A nanobody against a Thermococcus Roadblock/LAMTOR2 domain

How do you hold a surface that is greasy in one place and charged right next door? That is the problem posed by this site on a Roadblock/LAMTOR2 domain-containing protein from Thermococcus. Exposed leucines and an isoleucine invite hydrocarbon contact, while nearby acidic and basic side chains want either water or a suitable polar partner. Our binder is a nanobody, and every structure and binding effect we discuss comes from calculation rather than experiment.

Here is the target: MGLLDRLRKLLRPESQEFLDFKDMLLRKFEISGFLLATTEGLPIGGTLESPEELSAKLPELKKGLAEIEPSNDYLVITPSAVYCILQVTSDVMMLTKGTRVLTWEEIEELKLATREELKL

And here is the starting nanobody: QVQLQESGGGLVQAGGSLRLSCKASGIILSKYLVTWYRQAPGKERELVALIIPKGYTNTVDSVKGRFTISRDNVQNTVYLEMNNLKPEDTAVYYCNAKDILTDVSYWGQGTQVTVSS

Folding the sequences together gives this model.
């Protein structure tokens, strides 16, 4: 790391040397946006727009999907995006938006990384 | 042995204020998803407010602007500051601490809040 890079870090404290959750999601899973919410529909965090509206809808959407096929986790594929609707814990849900269909092994890795992030 | 103990409830007139405390022993609350719930007689338990380990907080719409959740890591205590109380806030208030990694939860015994008109 050169002197110019150190100066940039001092002037802009957010630097590329730290690994944040959003960057890891993009690099590892090609996930460009996410939302964390309780199963009661209260947002916890994320990057997606309208988090209050999305968080309120997410538990109802998952309930509807479960009436067709009971599952903890769902992949929803559209022509423009791949969404994951995940049960991260018994009380916490996650919605992701990305471009790549994840394997179920990758989904379990994503859920673990999310639990670790929330504990930080 | 893990214990959560709520305190600070009581009888208050509408428009009044109370501060609830959830003090923990046997765990470090700052490592947990801490949630306040409430349950009125004959009703389902409902979420009121939460704080995550990173310190982000949120409250449900019905109490937004009136209730504030906070944490004191030195005292290992989470608070619910309740202002402009209404009769519909009458309930037993419970704190819950969830270990996000293991999904294990701990519950307090609850503290009664009664708001008279």
């Amino acid at each position: 790391m050169g002197l110019l890079d150190r100066l940039r870090k001092l002037l802009r404290p957010e630097s590329q040397e730290f690994l944040d959750f959003k960057d890891m999601l993009l690099r590892k899973f090609e996930i460009s946006g996410f939302l964390l919410a309780t199963t009661e529909g209260l947002p916890i965090g994320g990057t997606l727009e309208s988090p209050e509206e999305l968080s309120a809808k997410l538990p109802e959407l998952k309930k509807g999907l479960a009436e067709i096929e009971p599952s903890n986790d769902y992949l929803v594929i559209t022509p423009s995006a791949v969404y994951c609707i995940l049960q991260v814990t018994s009380d916490v849900m996650m919605l992701t938006k990305g471009t790549r269909v994840l394997t179920w092994e990758e989904i379990e890795e994503l859920k673990l990384a999310t639990r670790e992030e929330l504990k930080l | 042995q893990v214990q959560l103990q709520e305190s600070g409830g009581g009888l208050v007139q509408a428009g009044g204020s109370l501060r609830l405390s959830c003090k923990a022993s046997g765990i470090i609350l700052s490592k947990y998803l801490v949630t306040w719930y409430r349950q009125a007689p004959g009703k389902e338990r409902e979420l009121v407010a939460l704080i995550i380990p990173k310190g982000y907080t949120n409250t449900v719409d019905s109490v937004k602007g009136r209730f504030t959740i906070s944490r004191d890591n030195v005292q290992n205590t989470v608070y619910l500051e309740m202002n402009n109380l209404k009769p519909e806030d009458t309930a037993v208030y419970y704190c819950n601490a969830k270990d996000i990694l293991t999904d294990v939860s701990y519950w307090g015994q609850g503290t009664q809040v009664t708001v008279s008109s």

We number residues sequentially along each chain, without an antibody numbering scheme. At the start, the binder's CDR2 loop covers the target's Leu42 and Ile44 and reaches the end of its last helix, around Glu117, Leu118 and Lys119. CDR3 meets that helix too, along with the target's Ser90 and Asp91. Each mutant carries one or two swaps in the binder and is compared with the current lead, initially this starting sequence.

According to the prediction, K54N makes the binder much worse at holding the target. In CDR2, Lys54 lies against the target's Glu117 and Leu120 and forms a salt bridge with the glutamate. Asparagine is shorter and neutral, and the mutant cannot be placed reliably. The lost charge pair is a likely cause, and we keep lysine.

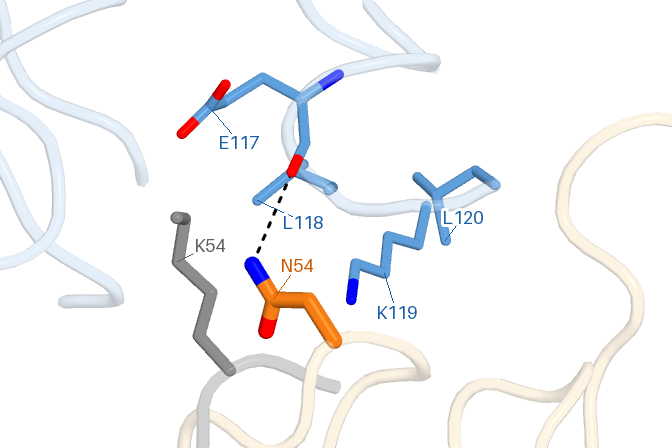
K54N near the target's Glu117 and Leu120, with the old side chain gray, the new one orange and target residues blue. In every panel, a dashed line is a polar contact in that particular model; some don't hold up in repeat predictions, and the text doesn't count them.

L33I is computed to be strongly unfavorable for binding. Leu33, in CDR1, only grazes the target's Val92, yet moving its branch closer to the backbone leaves no trustworthy model of the complex. So faint a contact does not explain the result. Leucine stays.

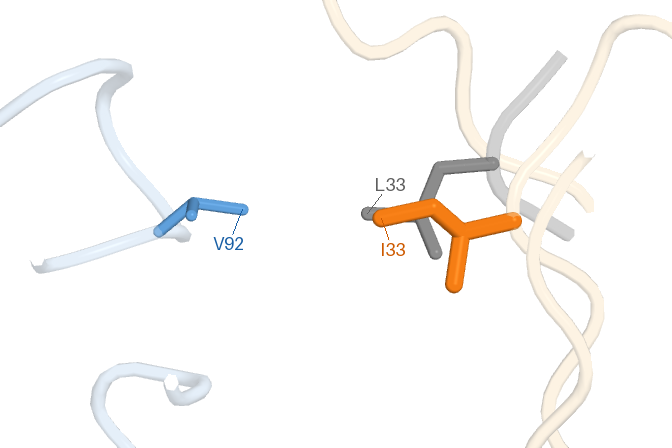
L33I beside the target's Val92.

The L101I/D103E mutant is expected to bind far less strongly than the current lead. Both swaps are in CDR3. Ile101 still meets the target's Arg115 and Lys119 but loses Glu116; Glu103 retains the hydrogen bonds to the target's Ser90 but loses Thr89. Elsewhere, the binder's Leu47, Pro53 and Ile100 also give up contacts. Similar chemistry in a different shape may loosen the whole fit, though we cannot single out either swap. Neither is kept.

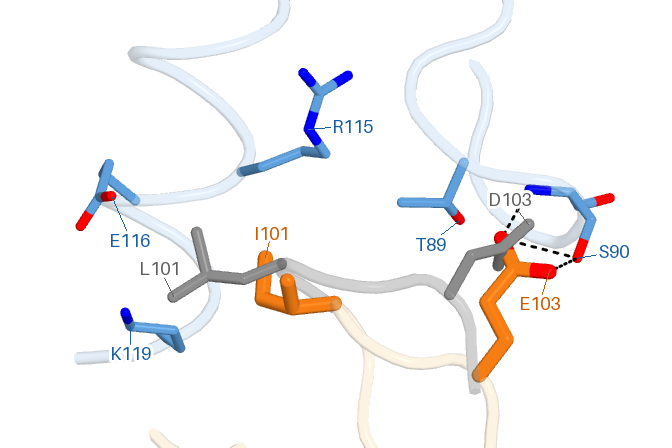
L101I/D103E with the target's Thr89, Ser90, Arg115, Glu116 and Lys119.

With K54M, the prediction is a much poorer hold on the target. Methionine offers roughly lysine's length without its charge, and no dependable binding mode emerges. Taken with the asparagine result, this suggests that reach alone is insufficient and that the target's Glu117 wants a positive partner.

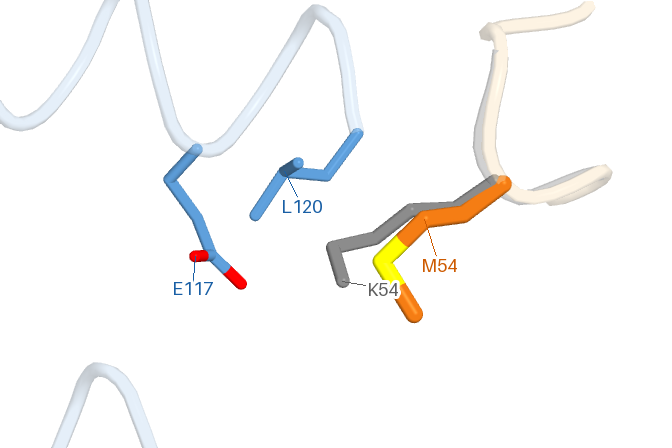
K54M laid onto the earlier design's pose, near the target's Glu117 and Leu120.

K31N/D103W is predicted to be very unfavorable for binding. Lys31, in CDR1, merely brushes the target's Lys119, whereas Asp103 hydrogen-bonds to both the side chain and backbone of the target's Ser90. Tryptophan cannot accept those bonds and needs much more room. That could be why the mutant has no clear placement, but the swap at 31 may contribute. We discard both.

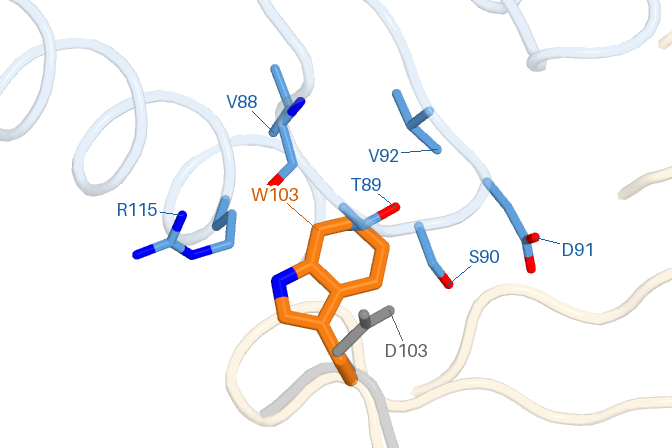
D103W laid onto the earlier design's pose, among the target's Thr89, Ser90, Asp91 and Arg115.

For D99P, modelled binding falls far below that of the current lead. Asp99, in CDR3, makes a salt bridge with the target's Lys119. Proline removes the charge and constrains the loop's backbone, and either effect might explain why the complex becomes uncertain. Aspartate remains.

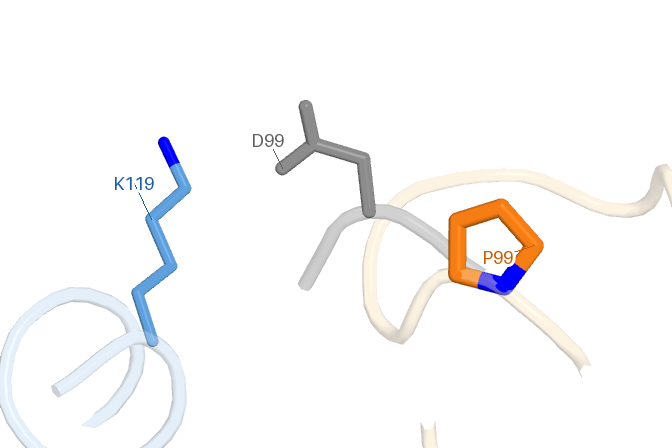
D99P next to the target's Lys119.

The calculation makes N58Y/L101Y much worse at holding the target. Asn58, in CDR2, touches the target's Leu42 and hydrogen-bonds to the backbone of its Pro43, while the binder's Leu101 rests along the target's last helix. With tyrosines at both positions, we get no credible arrangement. Crowding at either spot is plausible, and the pair is dropped.

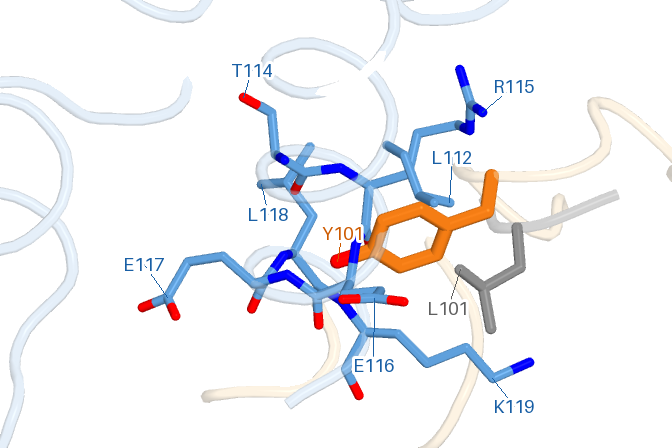
L101Y laid onto the earlier design's pose, by the target's Arg115, Glu116 and Lys119.

K31D/N58M comes out as highly unfavorable for predicted binding. One swap reverses a charge near the target's Lys119; the other removes the amide that bonds to the target's backbone at Pro43. The mutant's position is unresolved, and the lead is unchanged. Both losses involving Asn58 hint that its hydrogen bond matters, but each comes with a second swap.

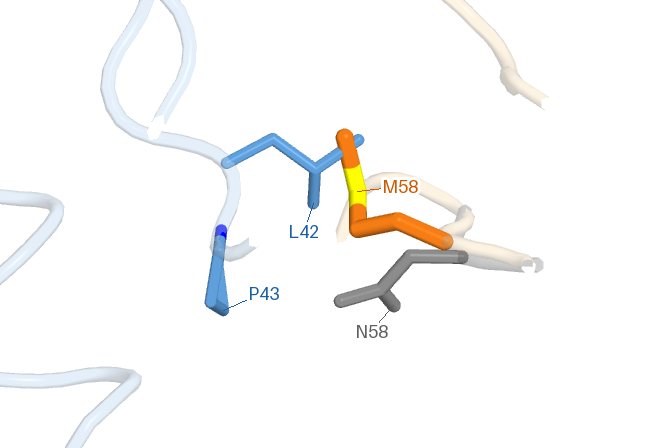
N58M laid onto the earlier design's pose, beside the target's Leu42 and Pro43.

K98R/L101N is expected to bind much more weakly than the current lead. In CDR3, Arg98 preserves lysine's salt bridge to the target's Asp91 but not its hydrogen bond to Ser90. Asn101 retains contact with the target's Lys119 while losing Arg115 and Glu116, and the binder's Asp99 loses its salt bridge to Lys119. The grip on the helix seems to suffer, though this mutant cannot separate the two swaps. We set it aside.

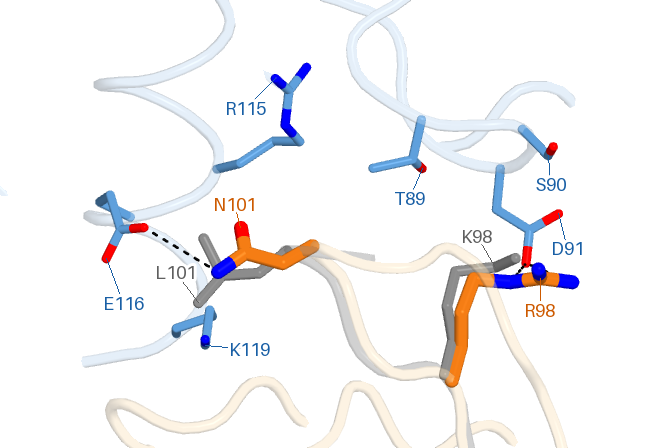
K98R/L101N with the target's Ser90, Asp91, Arg115, Glu116 and Lys119.

According to the prediction, P53Y greatly weakens the binder's hold. Pro53 nestles against the target's Leu118 and Lys119, and with tyrosine there is no convincing docked structure. Proline's compact ring probably suits the space and may also shape the CDR2 turn, so it stays.

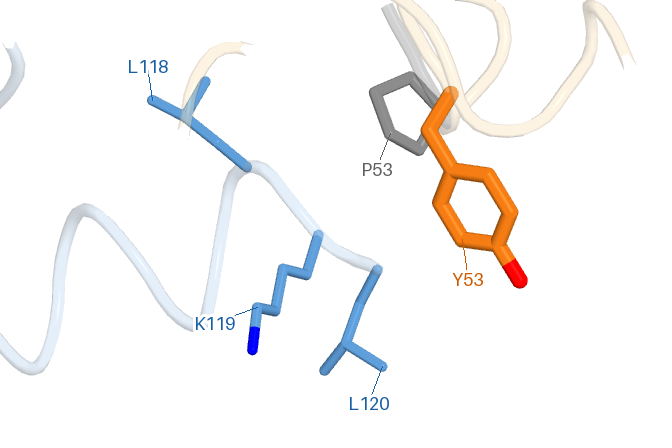
P53Y by the target's Leu118, Lys119 and Leu120.

D103L is computed to be markedly unfavorable for binding. Here position 103 changes alone. Leucine branches much as aspartate does but offers no oxygen to the target's Ser90, and the mutant finds no well-defined seat. This points to a need for polar chemistry, and we retain aspartate.

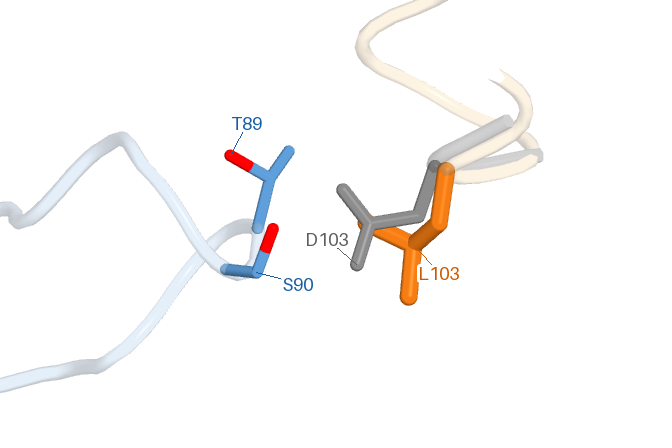
D103L laid onto the earlier design's pose, near the target's Thr89 and Ser90.

The Y56F mutant is predicted to bind more strongly than the current lead. Tyr56, in CDR2, only skims the target's Ile44, whereas phenylalanine settles against it. Removing the hydroxyl presumably lets the ring approach this hydrophobic side chain without burying a polar group. This mutant becomes the current lead.

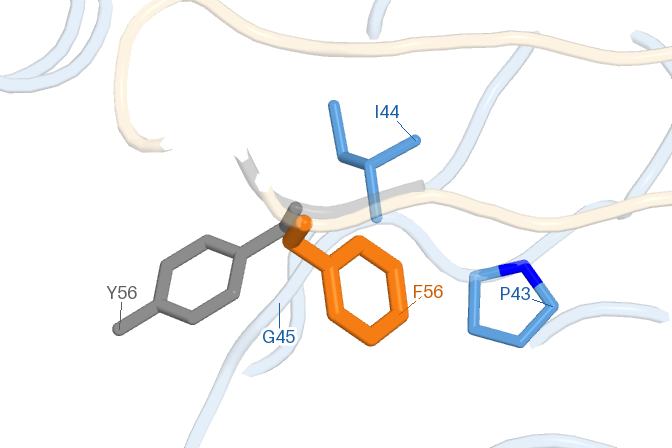
Y56F alongside the target's Pro43, Ile44 and Gly45.

By calculation, D103Q leaves the binder far worse at holding the target. Glutamine can form hydrogen bonds, but it is longer than aspartate and uncharged, and the complex cannot be modelled with assurance. Polarity alone therefore seems insufficient beside the target's Ser90. A short carboxylate fits all we have seen at 103, and it remains.

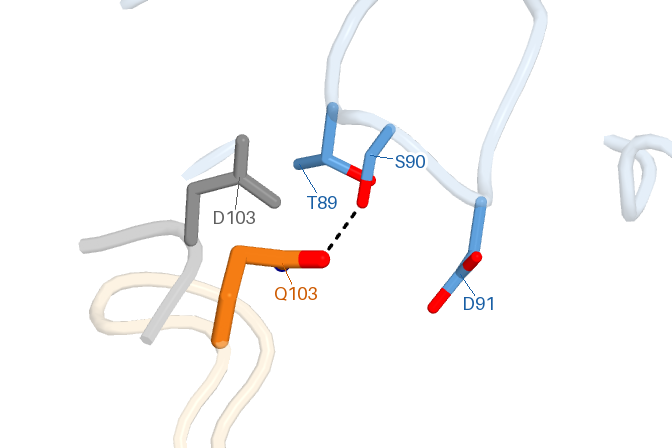
D103Q with the target's Thr89, Ser90 and Asp91.

L50Y is strongly unfavorable for modelled binding. Leu50, in CDR2, sits against the target's Leu42 and Ile44, hydrocarbon on hydrocarbon. Tyrosine brings a larger, rigid ring and a hydroxyl, and the mutant has no reliable orientation. It probably fits this patch poorly, so we keep leucine.

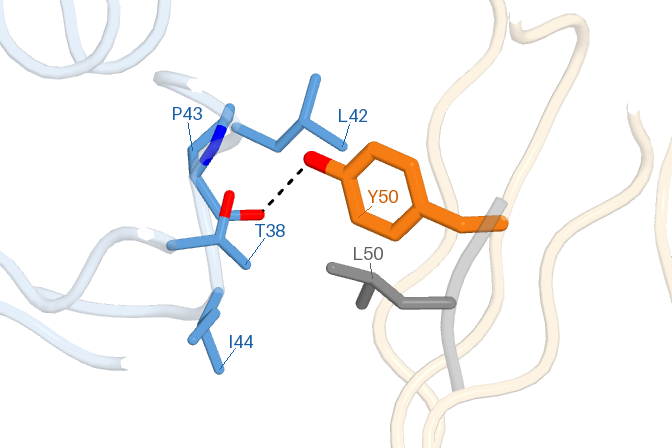
L50Y facing the target's Thr38, Leu42, Pro43 and Ile44.

F56M/K98R is expected to bind more strongly than the current lead. Met56 trades the ring's contact with the target's Ile44 for contacts with its Glu17 and Phe18. Arg98 again keeps the salt bridge to the target's Asp91 and gives up the hydrogen bond to Ser90. The binder's framework residue Leu47 also gains a backbone hydrogen bond to the target's Glu40. Flexible methionine may reach surface that the ring misses, but the credit belongs to the pair, and both are carried forward. Since arginine is tolerated here, L101N looks the likelier cause of the earlier K98R/L101N loss.

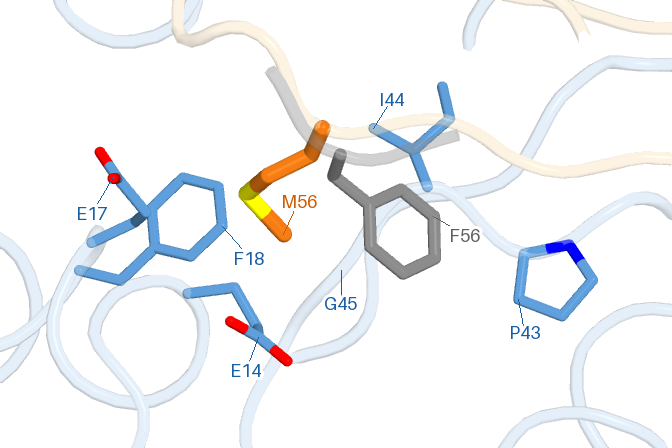
F56M near the target's Glu17, Phe18 and Ile44.

According to the prediction, I100A makes the binder better at holding the target. In CDR3, Ile100 touches the target's Arg115 and Leu118; alanine keeps only Leu118. However, the binder's Leu33 now reaches Leu118 too, and its Asp99 lies more closely against the target's Lys119. Trimming one side chain apparently lets its neighbors move in. Ala100 joins the current lead.

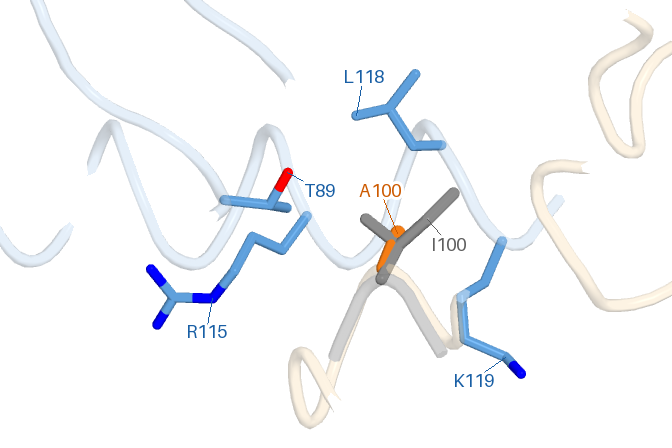
I100A with the target's Arg115, Leu118 and Lys119.

P53F is predicted to be very unfavorable for binding. Phenylalanine keeps proline's contacts with the target's Leu118 and Lys119 and even adds Leu120. But the binder's Leu33 loses Leu118, and its Lys54 loses the target's Glu17 and Phe18, which it touches in the current lead. As with tyrosine, a large ring seems to disturb the surrounding fit. Proline is retained.

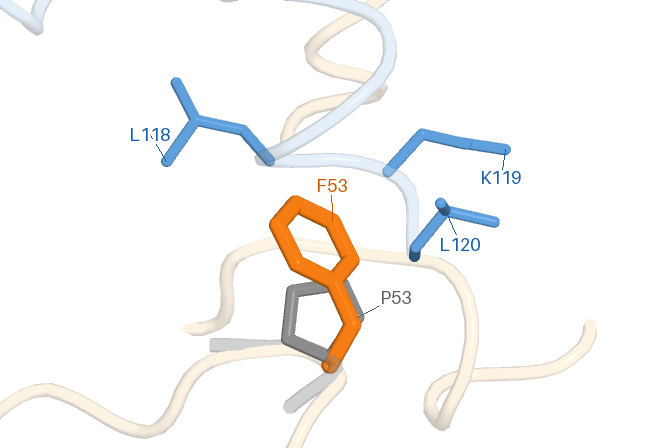
P53F against the target's Leu118, Lys119 and Leu120.

For K31W/L50Q, computed binding is far weaker than for the current lead, where the backbone of Lys31 now hydrogen-bonds to the target's Lys119. Tryptophan adds bulk there, while glutamine at 50 puts a polar amide against the target's Leu42 and Ile44. Either could account for the lack of a dependable structure, and we keep neither.

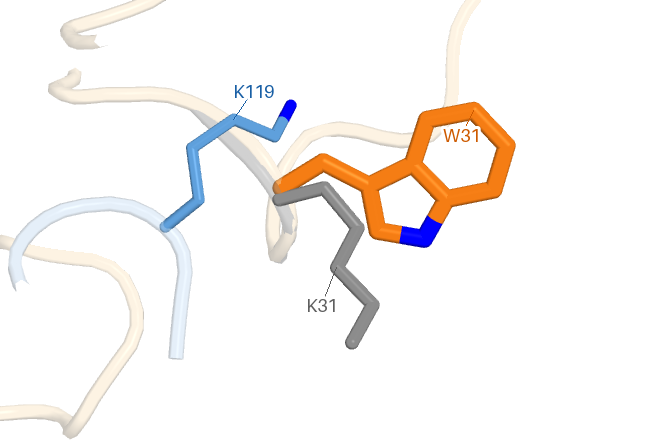
K31W laid onto the earlier design's pose, beside the target's Lys119.

The best design overall is thus Y56M/K98R/I100A, with position 56 reaching methionine by way of phenylalanine. Its interface is modelled with confidence, and its predicted binding is far better than that of the starting nanobody.

Its sequence is: QVQLQESGGGLVQAGGSLRLSCKASGIILSKYLVTWYRQAPGKERELVALIIPKGMTNTVDSVKGRFTISRDNVQNTVYLEMNNLKPEDTAVYYCNARDALTDVSYWGQGTQVTVSS

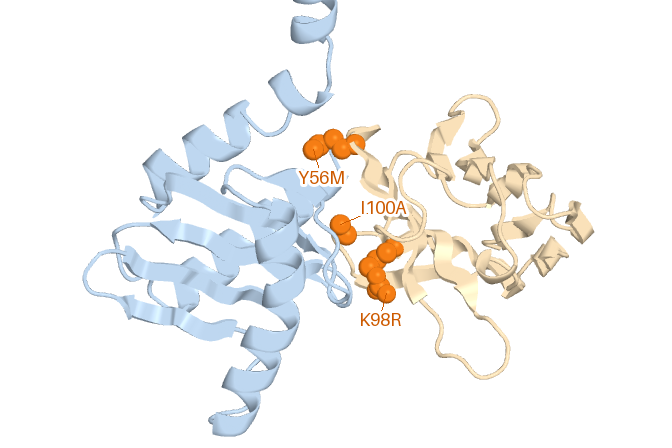
The whole final complex, with the target pale blue, the binder pale orange and side chains that differ from the start as orange spheres.

So what does this target want? The predictions favor hydrophobic cover for its Leu42 and Ile44, supplied by the binder's Leu47, Leu50, Ile52 and Val60, with Asn58 bonding to the target's backbone alongside. At binder position 56 they favor a nonpolar side chain, with methionine reaching the target's Glu17 and Phe18. Around the target's Leu118 and Lys119, they favor a close fit: compact Pro53, small Ala100, and leucines at 33 and 101, though 101 is only ever changed in pairs.

They also favor matched polar partners: the binder's Lys54 for the target's Glu117, Asp99 for its Lys119, a positive residue at 98 for its Asp91, and the short carboxylate of Asp103 for its Ser90. They argue against neutralizing 54 or 103, putting proline at 99 or isoleucine at 33, and introducing aromatic rings at 50 or 53. On this surface, the predictions reward side chains that leave their neighbors room to fit.